User: The target is an Hpt domain-containing protein from Oscillospiraceae. Its site mixes greasy side chains with lysines and arginines, so how does a minibinder cover the former while accommodating the charges?

Target: MTTREFYESIGASYDSVLVRFGSEKMITKFAKRFADDTTFQDMCKALEEKNAKEAFRMAHTLKGICSNLGFDELYKASYDLTEDLRDGELSGYEQDYEKVCEKYKIVYDSVTKIDN

Starting binder: MTREEKERLVLEALAVVPPAIEDEEFRAEVRGAIEYHLRRIREGKGSGIPSAEGLRQHFRFLRYTVAYYVPDQDVLDFLSDLARRAH

A model of the two together, with the target as the first chain:
Amino acid sequence: MTTREFYESIGASYDSVLVRFGSEKMITKFAKRFADDTTFQDMCKALEEKNAKEAFRMAHTLKGICSNLGFDELYKASYDLTEDLRDGELSGYEQDYEKVCEKYKIVYDSVTKIDN
Amino acid sequence: MTREEKERLVLEALAVVPPAIEDEEFRAEVRGAIEYHLRRIREGKGSGIPSAEGLRQHFRFLRYTVAYYVPDQDVLDFLSDLARRAH
Repeated sequence: MTTREFYESIGASYDSVLVRFGSEKMITKFAKRFADDTTFQDMCKALEEKNAKEAFRMAHTLKGICSNLGFDELYKASYDLTEDLRDGELSGYEQDYEKVCEKYKIVYDSVTKIDN
Repeated sequence: MTREEKERLVLEALAVVPPAIEDEEFRAEVRGAIEYHLRRIREGKGSGIPSAEGLRQHFRFLRYTVAYYVPDQDVLDFLSDLARRAH
């Protein structure tokens, strides 16, 4: 799939991202590089280990990456999870965590299909 | 921000950021992205000219991507400063 088709498949505006960033080559390169980023997995591991501080740090980092790459739906899900974890409590986050996992899977599966 | 102020920020980025990148292919891509915005500022009309928010997002994107190639905190801090000044 093309980079445009990728952004459409994840519910984002490719034209908006391109106008802001000024280079399709850079967008494609760094969107595809997201498949190698371990922040999501590190967040999941931190939650599994009940490490609230690390989970917050990873959720906040994931939110920032999504903002920088224009992954709008994963950004919103990550934002909500980040707020759940901000106070260091591991309660009430599970529904938002499930949403992050769902949106991450959509992004990851699609980004691996970008041609070149 | 005036068109001249926008141009000044983008020219600062063009002077500082590409020269800091050793990888020739990535340097060319970064220069091209910065020059794209410079052309929009110089030649654009109305909404074709980047907004201050658009420039802020451009500098944040540069900081994110350049960090993979240039671990120099001074360059990354410079990009953060440009983003703050784009208002």

Advisor: The starting design lays its second and third helices across target Phe21, Met26 and Phe30, with polar contacts to target Arg20 and Lys29. All structures and binding effects here are computed estimates that experiments would need to confirm.

User: Does Y68F in the binder strengthen binding?

Advisor: Yes, predicted binding strengthens, making this the current lead. On the third helix, Phe68 rests against target Phe30 and Arg33 just as the tyrosine does. The hydroxyl seems dispensable, though the contacts don't explain the gain.

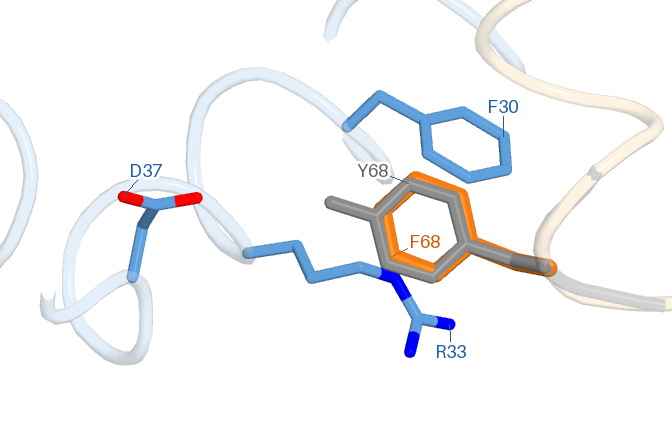
Y68F beside target Phe30, Arg33 and Asp37, with the old side chain gray, the new one orange and target residues blue. Here and below, any dashes link polar atoms that lie close in one sampled model; some don't hold up in repeat predictions, and the text doesn't count them.

User: True or false: adding Y69F would outperform the current lead.

Advisor: True, it is predicted to, and the change is kept. Binder Tyr69 only grazes target Lys29, Phe30 and Arg33, whereas phenylalanine settles against Phe30. That packing may outweigh the loss of binder Glu29's salt bridge to target Lys29.

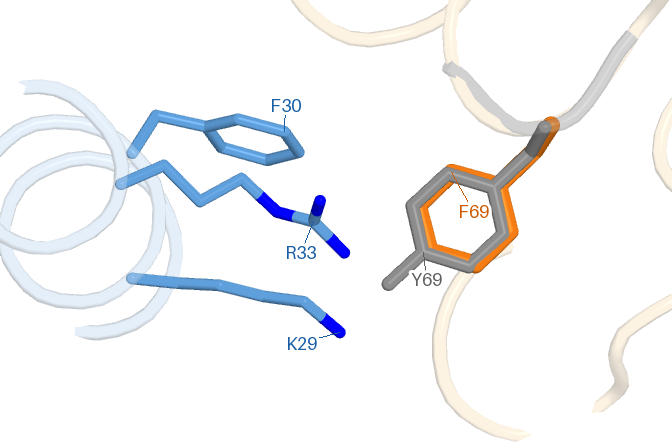
Y69F beside target Lys29, Phe30 and Arg33.

User: Is H37K likely to hurt the interaction?

Advisor: Yes, it is expected to hurt badly. His37, on the binder's second helix, hydrogen-bonds to the backbone of target Val19 and Arg20 and touches Phe21. The lysine design has no reliable placement, perhaps because a flexible, charged chain cannot reproduce the ring's geometry.

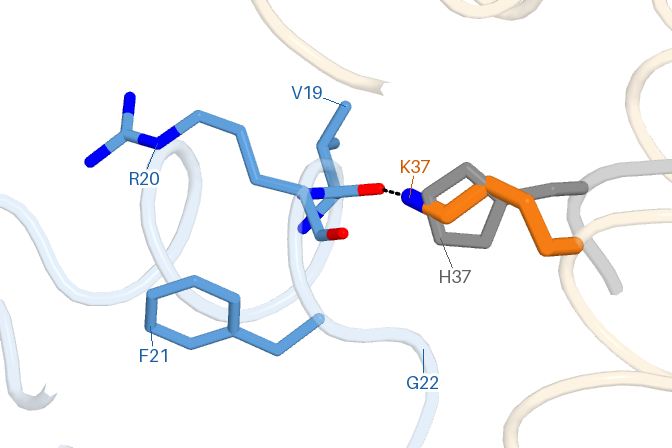
H37K beside target Val19, Arg20, Phe21 and Gly22.

User: Assume F26L and F69N are introduced. Does binding drop?

Advisor: Yes, it is predicted to drop sharply. Binder Phe26, on the second helix, covers target Met26 and Phe30, while binder Phe69 also meets Phe30. Without these rings no convincing complex emerges. Lost hydrophobic cover is plausible, but neither change can be blamed alone.

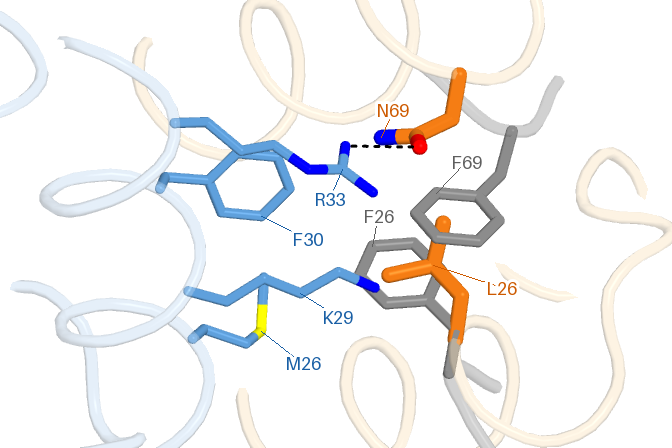
F26L and F69N beside target Met26, Lys29, Phe30 and Arg33.

User: Does F61D strengthen binding?

Advisor: No, modelled binding gets far weaker. From the third helix, binder Phe61 nestles among target Phe21, Met26 and Ile27. Aspartate leaves the docking uncertain, probably because it puts a water-loving charge in a greasy patch.

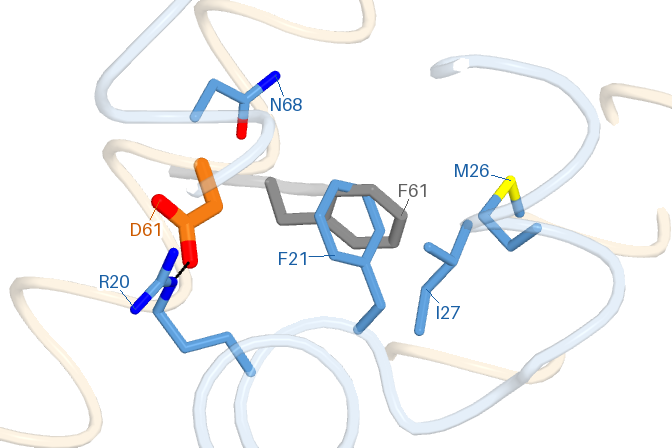
F61D beside target Phe21, Met26 and Ile27.

User: True or false: Q57Y with R60Y would outperform the current lead.

Advisor: False, it is predicted to fall far short. On the third helix, binder Gln57 hydrogen-bonds to and lies against target Arg20, while binder Arg60 skims target Ser67 and Asn68. The design finds no dependable fit. Losing the glutamine's bond may matter, but the changes aren't separated.

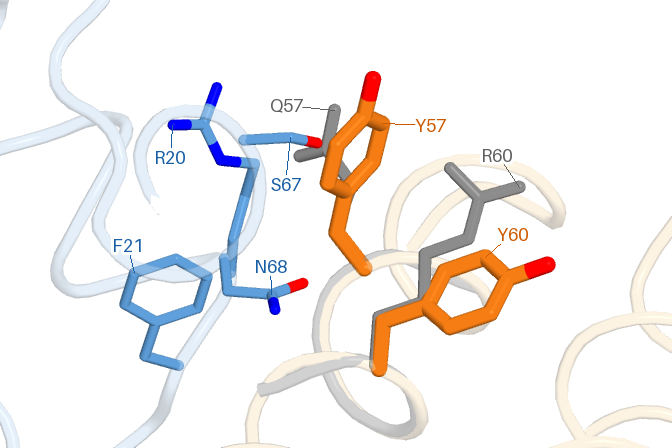
Q57Y and R60Y, overlaid on the earlier design's pose, beside target Arg20, Phe21, Ser67 and Asn68.

User: Are Y64E and F68R together likely to hurt?

Advisor: Yes, the predicted damage is severe, with no trustworthy bound arrangement. Binder Tyr64, on the third helix, lies against target Ile65, Asn68 and Leu69, and binder Phe68 against target Phe30 and Arg33. Charges presumably suit these largely nonpolar contacts poorly, though each change's share is unknown.

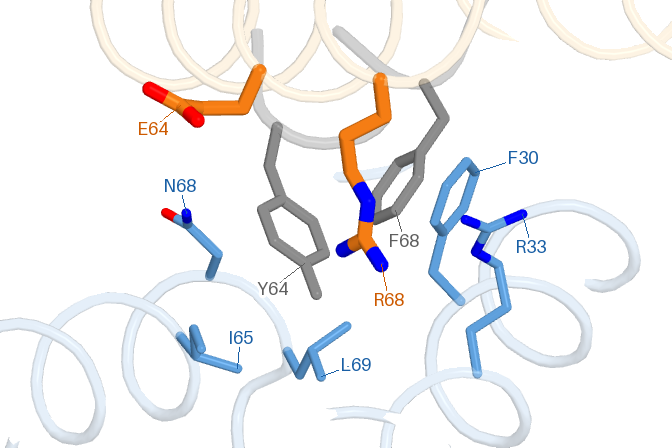
Y64E and F68R beside target Phe30, Arg33, Ile65, Asn68 and Leu69.

User: Assume F69R is introduced. Does binding drop?

Advisor: Yes, computed binding drops steeply. Binder Phe69 leans on target Phe30, while the arginine design has no clear placement. Nearby target Lys29 and Arg33 may repel the added positive charge.

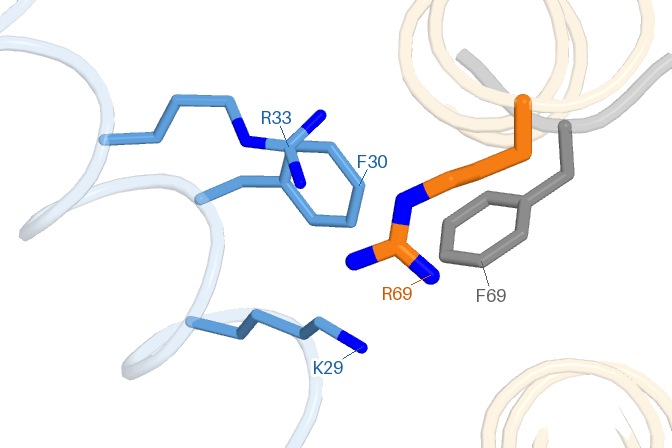
F69R beside target Lys29, Phe30 and Arg33.

User: Does E29P strengthen binding?

Advisor: No, it is predicted to weaken greatly. Binder Glu29 hydrogen-bonds to target Ser23, pairs with Lys25 and touches Met26. Proline removes the charge and may distort the second helix, and no credible complex results.

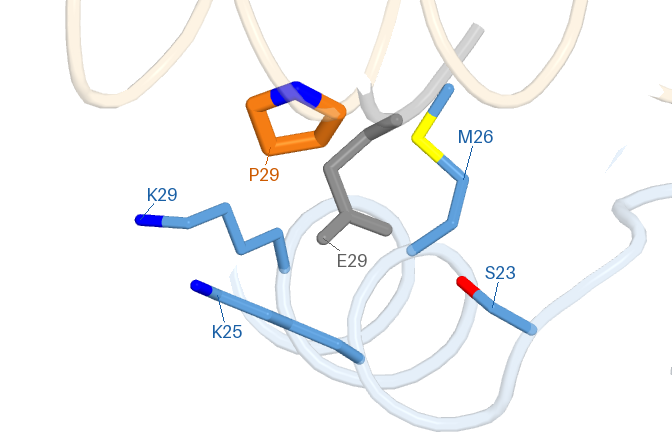
E29P beside target Ser23, Lys25, Met26 and Lys29.

User: True or false: F68V would outperform the current lead.

Advisor: False, it is expected to do much worse. Valine keeps contact with target Phe30 but no longer reaches Arg33. Binder Tyr64 picks up target Phe30, yet binder Phe26, Ala33 and His58 lose contacts with target Met26, Gly22 and Phe21, respectively. The smaller side chain may let the whole interface shift.

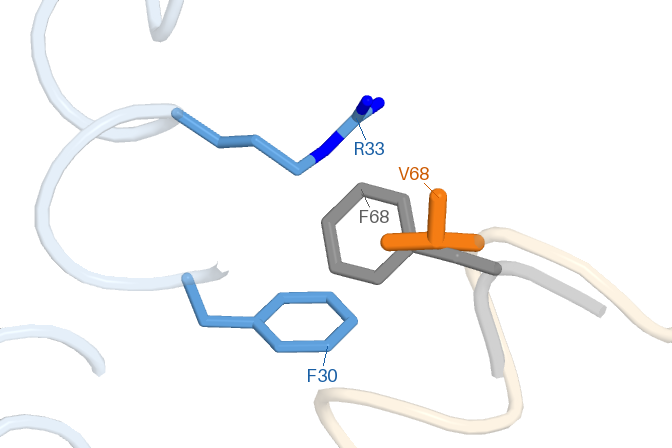
F68V beside target Phe30 and Arg33.

User: Is L11E with T65H likely to hurt?

Advisor: Yes, predicted binding suffers heavily, and the docking is unresolved. Binder Leu11, on the first helix, has no steady target contact, while binder Thr65, on the third, fits against target Met26 and Phe30. Histidine might crowd that spot, or glutamate might unsettle the fold.

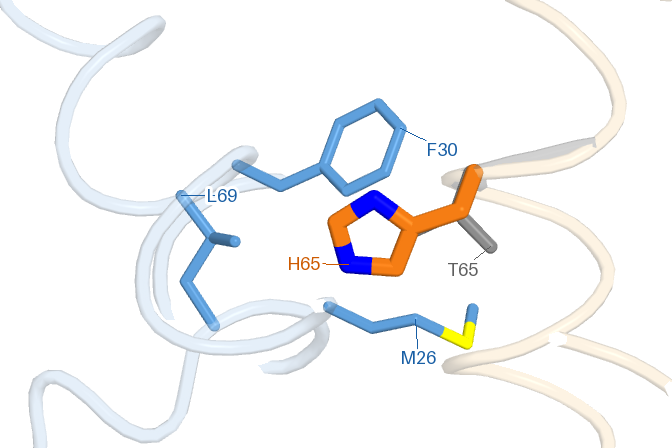
T65H, overlaid on the earlier design's pose, beside target Met26, Phe30 and Leu69.

User: Assume H58F and F69Y are introduced. Does binding drop?

Advisor: No, it is predicted to rise, and this becomes the current lead. On the third helix, binder His58's hydrogen bond to the backbone of target Phe21 gives way to phenylalanine packing against that residue. The restored Tyr69 still meets target Phe30, and binder Glu29 regains its salt bridge to target Lys29.

Meanwhile, binder Ala33, His37 and Phe61 lose contacts with target Gly22, Val19 and Ile27, respectively. The new aromatic packing may compensate, but neither change is tested alone in this background.

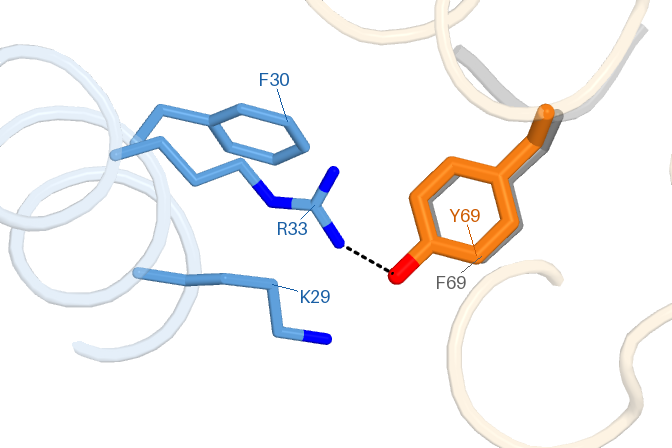
F69Y beside target Lys29, Phe30 and Arg33.

User: Does E29T strengthen binding?

Advisor: No, computed binding is far weaker. Binder Glu29 now forms salt bridges with target Lys25 and Lys29 and touches Met26. Short, neutral threonine presumably cannot replace that pairing, and its design has no settled placement.

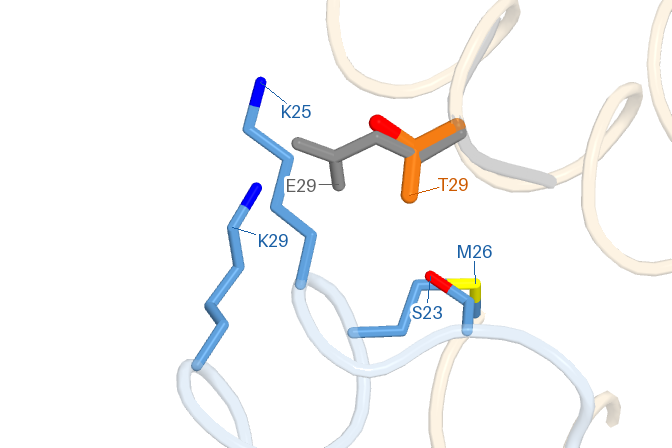
E29T, overlaid on the earlier design's pose, beside target Ser23, Lys25, Met26 and Lys29.

User: True or false: H37Y with T65I would outperform the current lead.

Advisor: False, it is predicted to trail far behind. Binder Tyr37 keeps the backbone hydrogen bond to target Arg20 but leans on that residue instead of Phe21. Binder Ile65, like threonine, meets target Met26 and Phe30. Binder Val30 loses target Met26, while binder Tyr69 gains a hydrogen bond to target Lys29. These modest shifts don't readily explain so large a loss.

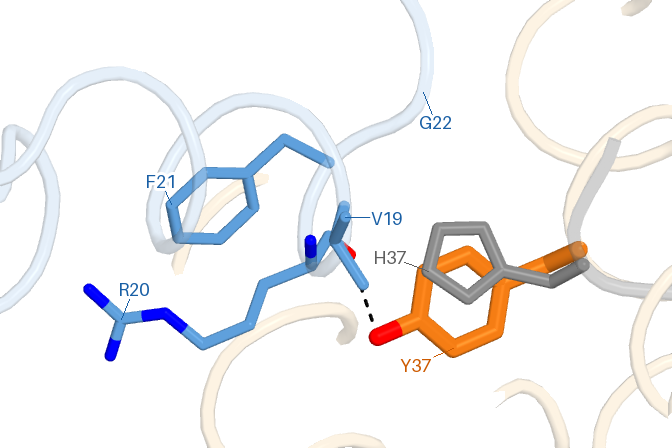
H37Y beside target Val19, Arg20, Phe21 and Gly22.

User: Is P71D likely to hurt?

Advisor: No, the modelled interaction stays about the same, so the current lead stands. Neither proline nor aspartate at this binder loop position touches the target consistently, which probably explains the tie.

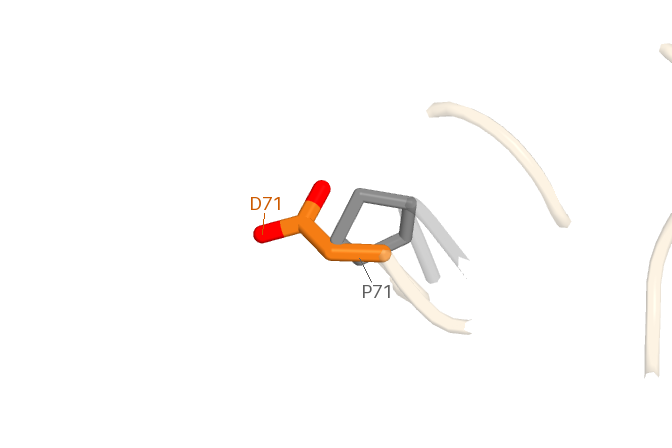
P71D, with no target residue close enough to draw.

User: Assume E29L and H37F are introduced. Does binding drop?

Advisor: Yes, a large drop is predicted, with no reliable complex. Leucine cannot make binder Glu29's salt bridges to target Lys25 and Lys29, nor can phenylalanine make binder His37's hydrogen bond to target Arg20. Either loss could be responsible.

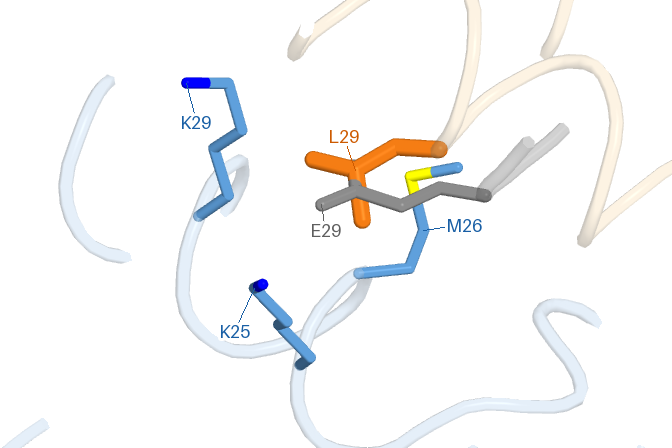
E29L beside target Lys25, Met26 and Lys29.

User: Does Q57D with T65L strengthen binding?

Advisor: No, expected binding is much weaker, and the placement is uncertain. Despite its complementary charge, aspartate may be too short to replace binder Gln57's bond to target Arg20. Alternatively, leucine may crowd target Met26 and Phe30 where binder Thr65 fits.

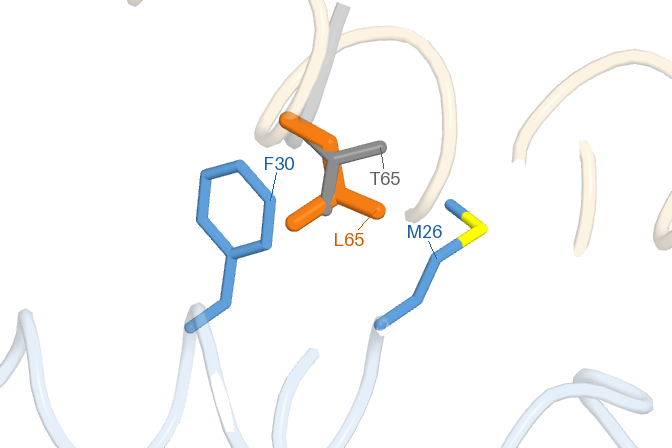
T65L beside target Met26 and Phe30.

User: Which design is best overall?

Advisor: The one carrying Y68F and H58F, with position 69 back to tyrosine. It is predicted to bind far better than the starting design, with a confidently modelled interface.

Final binder: MTREEKERLVLEALAVVPPAIEDEEFRAEVRGAIEYHLRRIREGKGSGIPSAEGLRQFFRFLRYTVAFYVPDQDVLDFLSDLARRAH

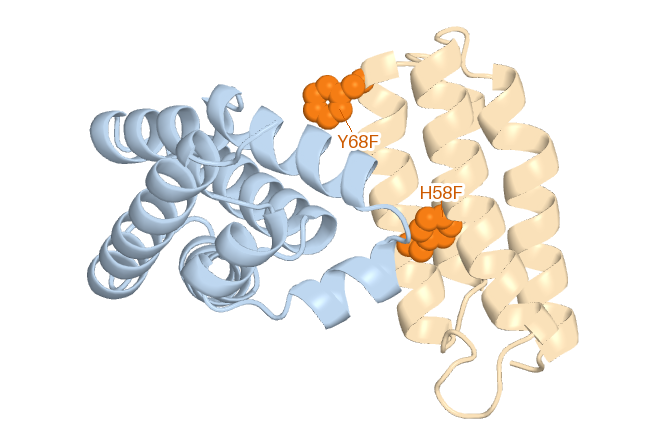
The final complex, with the target pale blue, the binder pale orange and side chains that differ from the start as orange spheres.

User: What does this target want from a binder?

Advisor: The predictions favor aromatic cover over target Phe21, Met26 and Phe30, supplied by binder Phe26, Phe58, Phe61, Phe68 and a ring at 69. Small Thr65 sits among them, and binder Tyr64 extends the cover to target Ile65 and Leu69.

Around that core, they favor specific polar partners: binder Glu29 for target Lys25 and Lys29, binder His37 for the backbone of target Arg20, and binder Gln57 for that same arginine. Support for binder positions 26, 57, 58, 64 and 65 is less direct, resting on contacts and paired changes.

They disfavor replacing the interface rings with charged or smaller side chains, enlarging Thr65, and giving up the binder's glutamate at 29 or histidine at 37.